# Side-chain edits at a nanobody interface with an archaeal peptidylprolyl isomerase

The target was a peptidylprolyl isomerase from Archaea.

Target sequence: MNKLISAEASHILVASKGEAVTIRNHIINAKKPLKEFEKRARKHSTCPSARRGGDLGKFGKGQMAAGFEIAVKKMEVGTVSEPVKTRYGHHLIWLHSRID

Starting nanobody, numbered sequentially along the chain: DVQLQESGGGLVQAGGSLRLSCAASGSTSDIYIMGWWRQAPGKEREFVARILWDGDTKLADSVKGRFTISIDSAENTLALQMNRLKPEDTAVYYCFAKSAGQYWGQGTQVTVSS

The predicted pose of the binder on its target:
């Protein structure tokens, strides 16, 4: 797996894995999954990015927790991840773009 | 959209202390990282410390045990307490904030004389 240079992503951060699984199920079954992702981020995410639908903007190597970065390296662009645990809780990640 | 203003830099003898402050204004409610980077003449800008919205901190190995990062949420200010300063800490220190965008202050000079 090649070195990550940068990525642009959104996330939803929640305390429990069960909540993350439930939210992900709503997103993947929605008519417009990205819109649903943004809605769920505003409602549920504990990160300040919740105010912007979970938008983290563009970030480089080392700016995010290691588990988050590992997940981003493996994801297909335009998809939502399985729940990703970090010391901050459980993330659902939507990958908008990646530069390797 | 976010304005950052550093203060507290200056000249100090080796072994001394300084406290840097960074006031953030504008659209600050969605910032999820704040921190400090520094740049010595002829060197690349390097990470010093950062703090997340939930209070979690990280410091560069070169400053661990000497520097402390904190936020005064009532005054919306970021601080860097720098103790036991060394000549190698001489640099321009930049406040950094991240939301969907990335924001930098203009920098404040810290000079540590032997």
């Amino acid at each position: 797996m090649n070195k990550l240079i940068s990525a642009e992503a959104s996330h939803i951060l929640v305390a429990s894995k069960g909540e993350a699984v439930t939210i992900r199920n709503h997103i993947i079954n929605a008519k417009k999954p990205l819109k649903e992702f943004e809605k769920r981020a505003r409602k549920h995410s504990t990160c300040p990015s919740a105010r912007r639908g979970g938008d983290l903007g563009k970030f480089g190597k080392g700016q995010m927790a290691a588990g988050f970065e590992i997940a981003v390296k493996k994801m297909e662009v335009g998809t939502v991840s399985e729940p990703v645990k970090t010391r901050y809780g459980h993330h659902l990640i939507w990958l908008h773009s990646r530069i390797d | 959209d976010v304005q950052l203003q550093e203060s507290g830099g200056g000249l100090v003898q080796a072994g001394g202390s300084l406290r840097l402050s960074c006031a953030a204004s504008g659209s600050t409610s969605d910032i999820y990282i704040m921190g400090w980077w520094r740049q010595a003449p002829g060197k690349e800008r390097e990470f010093v410390a950062r703090i997340l919205w939930d209070g979690d901190t990280k410091l560069a190995d070169s400053v661990k045990g000497r520097f402390t990062i904190s936020i005064d949420s009532a005054e919306n200010t970021l601080a860097l307490q720098m103790n036991r300063l060394k000549p190698e800490d001489t640099a321009v220190y930049y406040c950094f904030a991240k939301s969907a965008g990335q924001y930098w202050g203009q920098g404040t000079q810290v000079t540590v004389s032997s």

All complex structures were computed, and every effect on binding was inferred from those models rather than measured.

## The CDR1 and CDR2 face

Step 1 combined p.Asp30Ser in CDR1 with p.Trp53Phe and p.Asp54Glu in CDR2, and was predicted to boost binding. Ser30 stayed against target Arg52, though without the aspartate's salt bridge. Phe53 kept the tryptophan's contacts with target Leu13, Cys47 and Pro48, while the longer Glu54 settled against target Tyr88, which Asp54 had only grazed. Elsewhere, binder Arg50 gained a hydrogen bond to the backbone of target Gln63, binder Tyr32 lost target Pro48, and binder Leu52 lost target Tyr88. No single edit could be credited, and all three were carried into the incumbent, the best design so far.

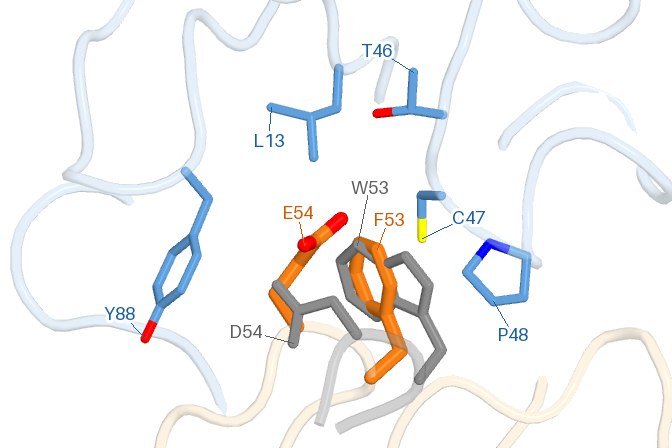
Edits p.Trp53Phe and p.Asp54Glu near target Leu13, Cys47, Pro48 and Tyr88, with old side chains gray, new ones orange and target residues blue. These views use one predicted model apiece and draw its polar contacts as dashes; the text follows the consensus of the predictions, so the two can differ.

In step 2, p.Leu52Asp, p.Phe53Leu and p.Ser99Thr together ranked far lower than the incumbent. The variant could not be placed reliably on the target. Binder Leu52 and Ser99 had been marginal contacts, whereas Phe53 had covered target Leu13, Cys47 and Pro48, making loss of its ring a plausible but unisolated cause.

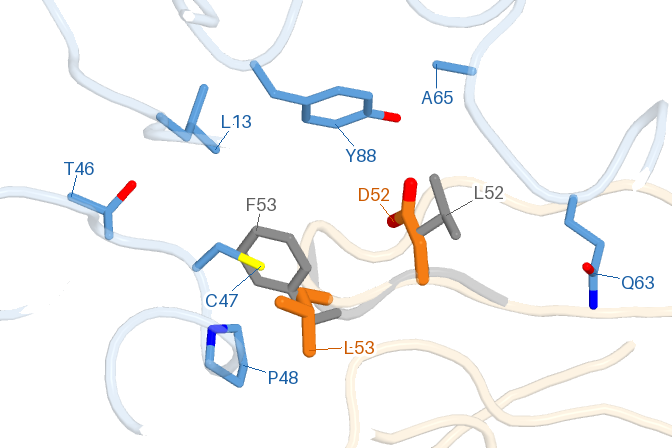
Edits p.Phe53Leu and p.Leu52Asp, overlaid on the incumbent's pose near target Leu13, Pro48, Gln63 and Ala65.

Step 3 introduced p.Ser30Val, p.Tyr32Arg and p.Gly55Ile, a set strongly disfavored by the calculation. No dependable binding mode emerged. Binder Tyr32 had lain against target Cys47, Leu56 and Met64 and hydrogen-bonded to the Leu56 backbone, and a charged arginine would probably suit that nonpolar patch poorly. The branched residues replacing binder Ser30, beside target Arg52, and binder Gly55, near target Tyr88, may also have contributed.

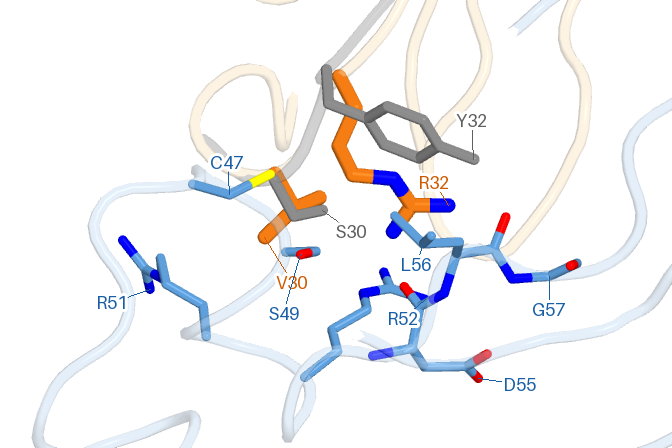
Edits p.Tyr32Arg and p.Ser30Val, overlaid on the incumbent's pose near target Cys47, Arg52 and Leu56.

## Side chains facing the target backbone

The CDR2 edit p.Arg50Ser, in step 4, was predicted to diminish binding sharply. Binder Arg50 had hydrogen-bonded to the backbone of target Gln63 and Met64, and with serine the pose became uncertain. Serine was presumably too short to reach that loop.

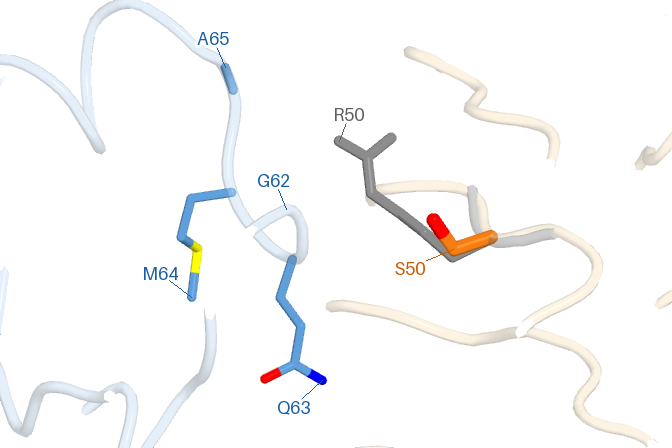
Edit p.Arg50Ser, overlaid on the incumbent's pose beside target Gln63 and Met64.

Step 5, p.Tyr32Phe, gave a poorer predicted binder. The ring still met target Cys47, Leu56 and Met64 and added Ser49, but the hydrogen bond to the Leu56 backbone disappeared along with the hydroxyl. A new bond from binder Arg50 to the backbone of target Gly62 did not make up the difference. The tyrosine therefore appeared to contribute through its hydroxyl as well as its ring.

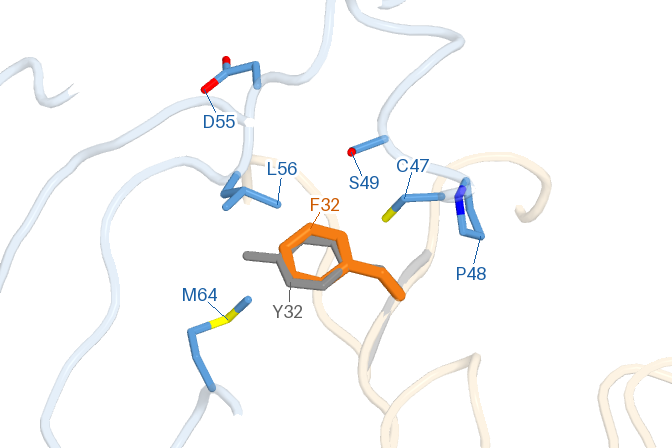
Edit p.Tyr32Phe among target Cys47, Ser49, Leu56 and Met64.

In step 6, p.Arg50Lys was predicted to be strongly deleterious. Although lysine preserved the positive charge, the model no longer settled on a pose. Taken with the serine result, this suggested that the backbone of target Gln63 and Met64 called for arginine's reach and its flat guanidinium group, which can donate hydrogen bonds in several directions.

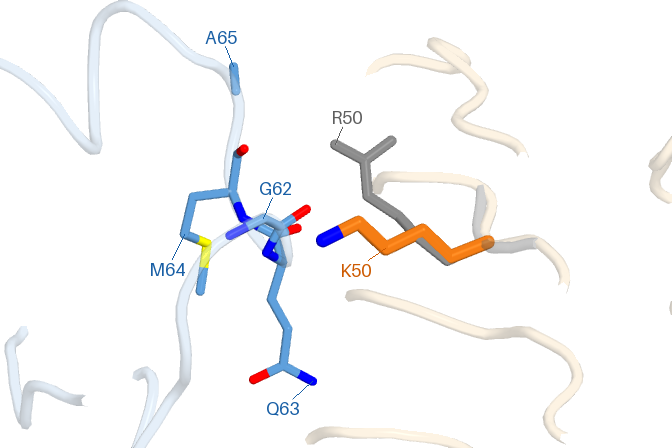
Edit p.Arg50Lys, overlaid on the incumbent's pose beside target Gln63 and Met64.

## Around target Tyr88 and the Pro48 helix

Step 7 brought together p.Ser30Gly, p.Asp56Tyr and p.Ser99Ala, and the variant ranked far lower. Its position on the target was unresolved. Binder Asp56 had rested against target Tyr88, hydrogen-bonding through both side chain and backbone, an arrangement that a bulky tyrosine might not reproduce. The simultaneous trimming of binder Ser30 and Ser99, both near target Arg52, left the cause open.

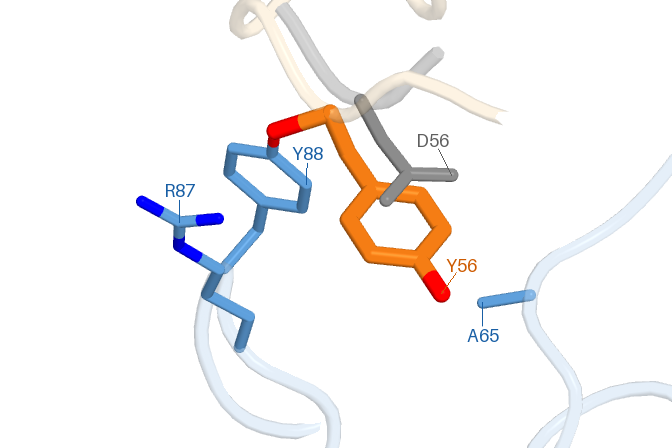
Edit p.Asp56Tyr near target Ala65, Arg87 and Tyr88.

A much poorer predicted binder resulted from p.Ser29Thr, p.Leu52Gly and p.Asp56Glu in step 8. No trustworthy complex was obtained. Binder Ser29 had touched target Arg51, and binder Leu52 had skirted target Gln63 and Ala65. Glutamate kept the charge of binder Asp56, but its extra length may have misaligned the bonds to target Tyr88. Glycine could equally have loosened CDR2.

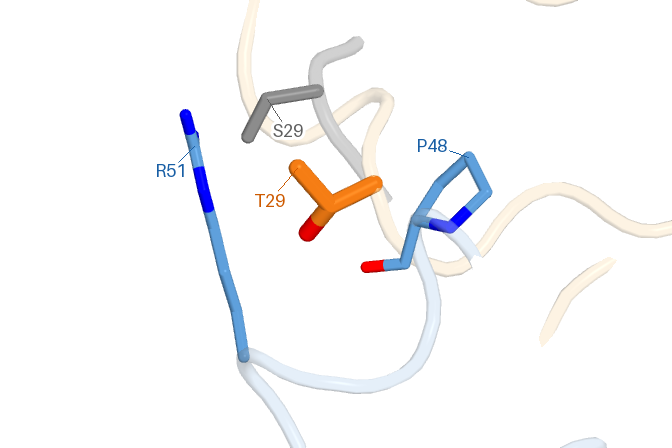
Edit p.Ser29Thr beside target Pro48 and Arg51.

The calculation strongly disfavored step 9, which comprised p.Ser30Pro, p.Tyr32Phe and p.Phe53Tyr. The pose was indeterminate, whereas p.Tyr32Phe alone had retained one, so the other edits probably added to the penalty. Proline could have constrained CDR1 beside target Arg52, and a hydroxyl on binder residue 53 may have fitted poorly near target Leu13, Cys47 and Pro48.

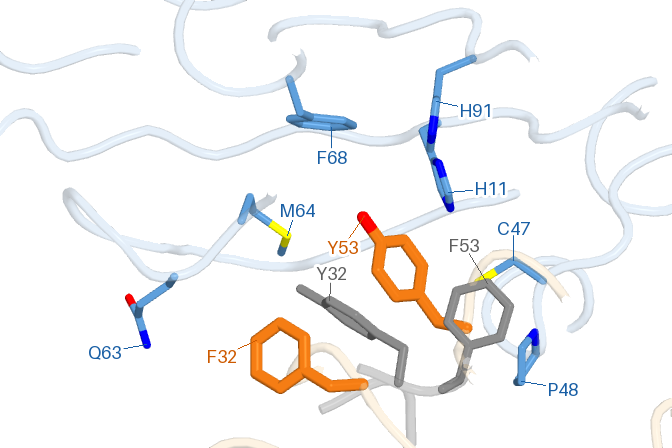
Edits p.Phe53Tyr and p.Tyr32Phe near target Cys47, Pro48 and Met64.

Step 10 tested p.Phe53Ile alone, and it was predicted to diminish binding greatly. The nanobody lacked a well-defined placement even though the side chain remained hydrophobic. A smaller, β-branched residue probably could not cover target Leu13, Cys47 and Pro48 as a flat ring had.

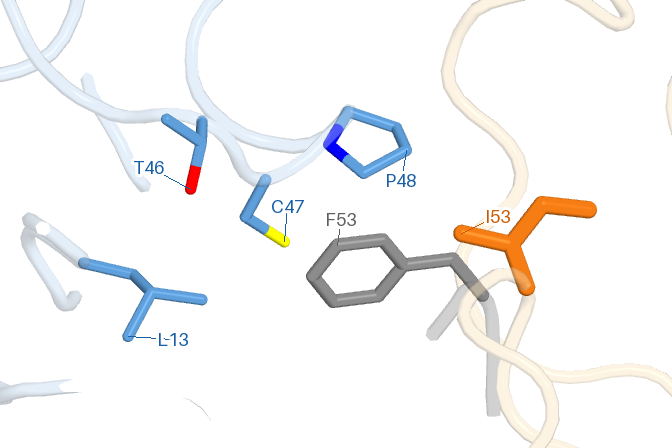
Edit p.Phe53Ile, overlaid on the incumbent's pose near target Leu13, Cys47 and Pro48.

In step 11, p.Ser30Ala was predicted to be neutral. Alanine lay against target Arg52 as serine had, and binder Arg50 picked up a hydrogen bond to the backbone of target Gly62. The serine hydroxyl thus seemed dispensable, but without a gain the incumbent kept Ser30.

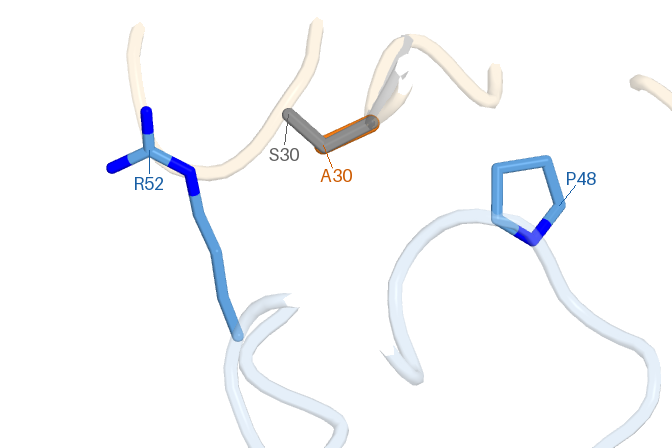
Edit p.Ser30Ala beside target Pro48 and Arg52.

Step 12 applied p.Phe53Leu by itself and ranked far below the incumbent. As with isoleucine, no credible pose remained, so this edit could have accounted for step 2 on its own. Tryptophan and phenylalanine had both engaged target Leu13, Cys47 and Pro48 while neither aliphatic residue held a pose, which pointed to a preference for an aromatic face.

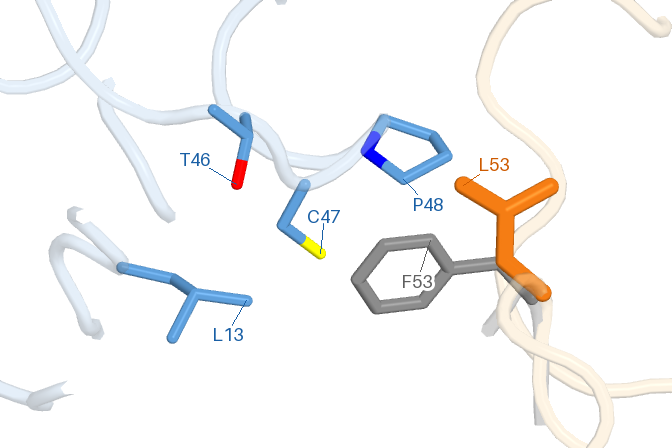
Edit p.Phe53Leu, overlaid on the incumbent's pose near target Leu13, Cys47 and Pro48.

## CDR3, CDR1 and the surroundings of target Gln63

The CDR3 edit p.Gln102His, in step 13, was predicted to be strongly deleterious. The complex could not be modelled with assurance, although binder Gln102 had only brushed target Gln63. That slight contact did not explain so large an effect.

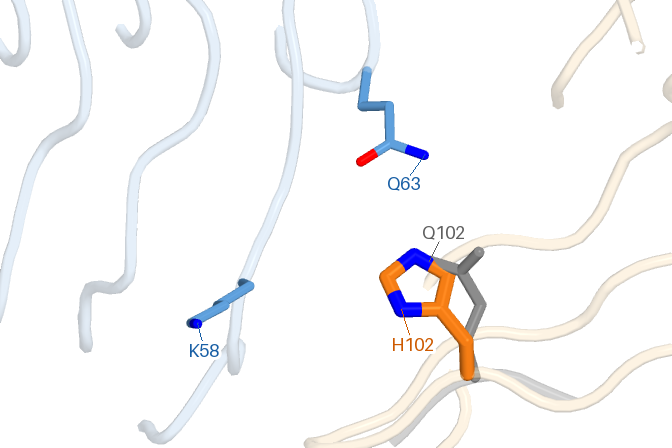
Edit p.Gln102His near target Lys58 and Gln63.

Step 14 made the CDR1 edit p.Ile33Leu, which gave a better predicted binder. Both isomers lay against target Gln63, so the contacts offered no clear explanation. Moving the branch point away from the backbone may have eased the fit against the target loop. Leu33 joined the incumbent.

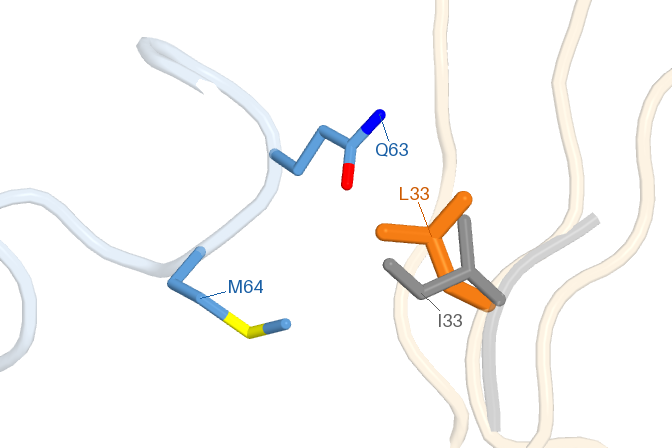
Edit p.Ile33Leu beside target Gln63 and Met64.

In step 15, p.Ser99Asp in CDR3 was favored by the calculation. The serine had been loosely associated with target Leu56 and Gly57, and the aspartate made similarly faint contact with target Arg52 and Leu56. A negative charge near the arginine may have helped, although no salt bridge was seen. Asp99 was carried forward.

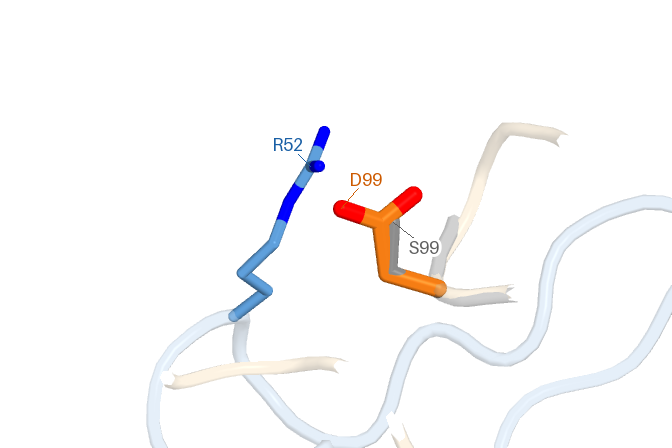
Edit p.Ser99Asp near target Arg52.

Step 16, p.Phe96Asn, left the ranking essentially unchanged. Binder Phe96, at the base of CDR3, had barely reached target Gln63, and asparagine made no consistent contact. Unlike the ring at binder position 53, this one appeared to add little to the interface. The edit was not retained.

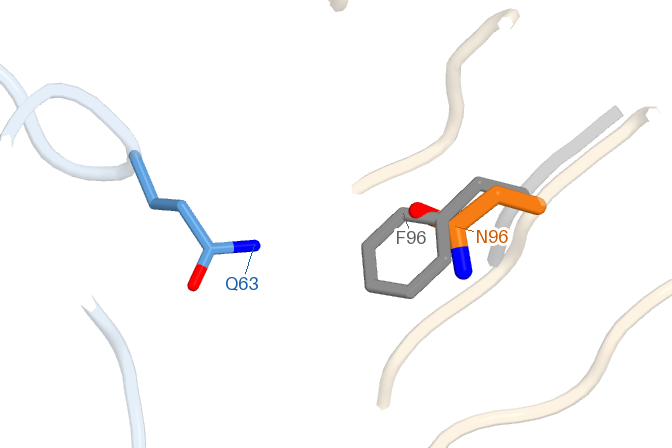
Edit p.Phe96Asn near target Gln63.

The CDR1 edit p.Ser29Gly in step 17 was predicted to be neutral. Serine had by then both touched and hydrogen-bonded to target Arg51, whereas glycine only skimmed target Pro48 and Arg51. Binder Leu52 meanwhile gained contact with target Met64. Either the lost bond was worth little or the new contact offset it, and Ser29 stayed.

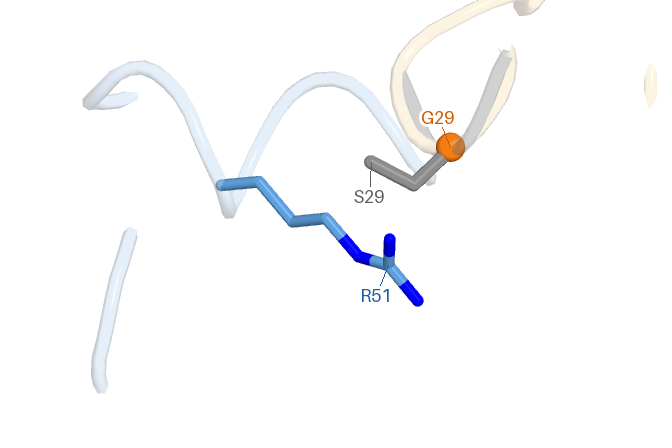
Edit p.Ser29Gly beside target Arg51.

Step 18 combined p.Tyr32Ile, p.Leu33Ile and p.Leu52Ile, and was predicted to diminish binding severely. No convincing pose was found. The variant reversed the favorable edit beside target Gln63 and removed both the ring and the hydroxyl with which binder Tyr32 had engaged target Leu56 and Met64. Earlier single edits made both changes likely liabilities, while the effect at the lightly engaged binder position 52 could not be separated.

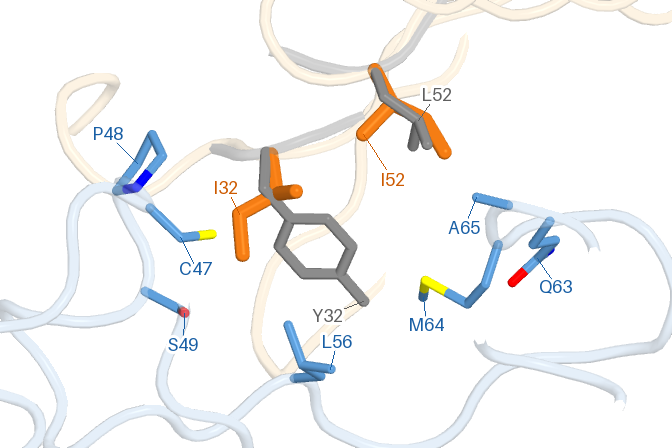
Edits p.Tyr32Ile and p.Leu52Ile, overlaid on the incumbent's pose near target Leu56, Gln63 and Met64.

In step 19, the CDR3 edit p.Ala100Phe ranked far lower. The methyl group of binder Ala100 had sat against target Asp55, and with phenylalanine the binding mode became unclear. The site probably had too little room for a ring.

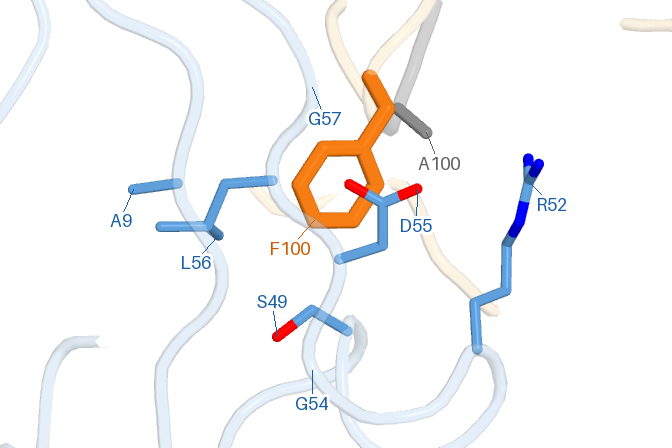
Edit p.Ala100Phe, overlaid on the incumbent's pose near target Arg52, Asp55 and Leu56.

## The whole interface

The best design was the incumbent from step 15, carrying p.Asp30Ser, p.Ile33Leu, p.Trp53Phe, p.Asp54Glu and p.Ser99Asp. It ranked far higher than the starting nanobody, and its interface was predicted with confidence.

Final nanobody: DVQLQESGGGLVQAGGSLRLSCAASGSTSSIYLMGWWRQAPGKEREFVARILFEGDTKLADSVKGRFTISIDSAENTLALQMNRLKPEDTAVYYCFAKDAGQYWGQGTQVTVSS

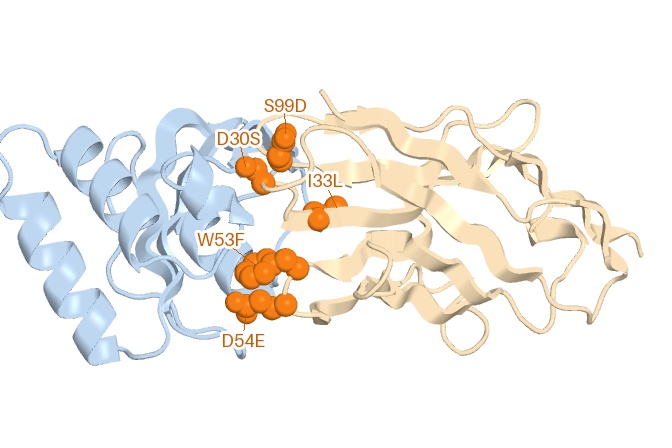
The final complex, with the target pale blue, the binder pale orange and side chains that differ from the start as orange spheres.

The predictions favored an interface built on binder positions 32, 50 and 53. Position 32 preferred tyrosine, with its ring against target Leu56 and Met64 and its hydroxyl bonded to the Leu56 backbone. Position 50 called for arginine to reach the backbone of target Gln63 and Met64, and position 53 for an aromatic ring over target Leu13, Cys47 and Pro48, with phenylalanine in the best design.

Around this core, the calculations favored binder Leu33 against target Gln63, Asp99 near target Arg52 and the small Ala100 against target Asp55. Binder Glu54 and Asp56 engaged target Tyr88, and binder Lys98 touched target Phe59 and bonded to the backbone of target Leu56 and Lys58. These last three were supported by their modelled contacts, as none was edited alone. Binder positions 29 and 30 accepted glycine and alanine respectively, and position 96 accepted asparagine.

The binder changes to avoid, by these predictions, were removing the Tyr32 hydroxyl, replacing Arg50 even with lysine, making position 53 aliphatic, placing a bulky ring at position 100 and, for reasons the contacts left unexplained, introducing histidine at position 102.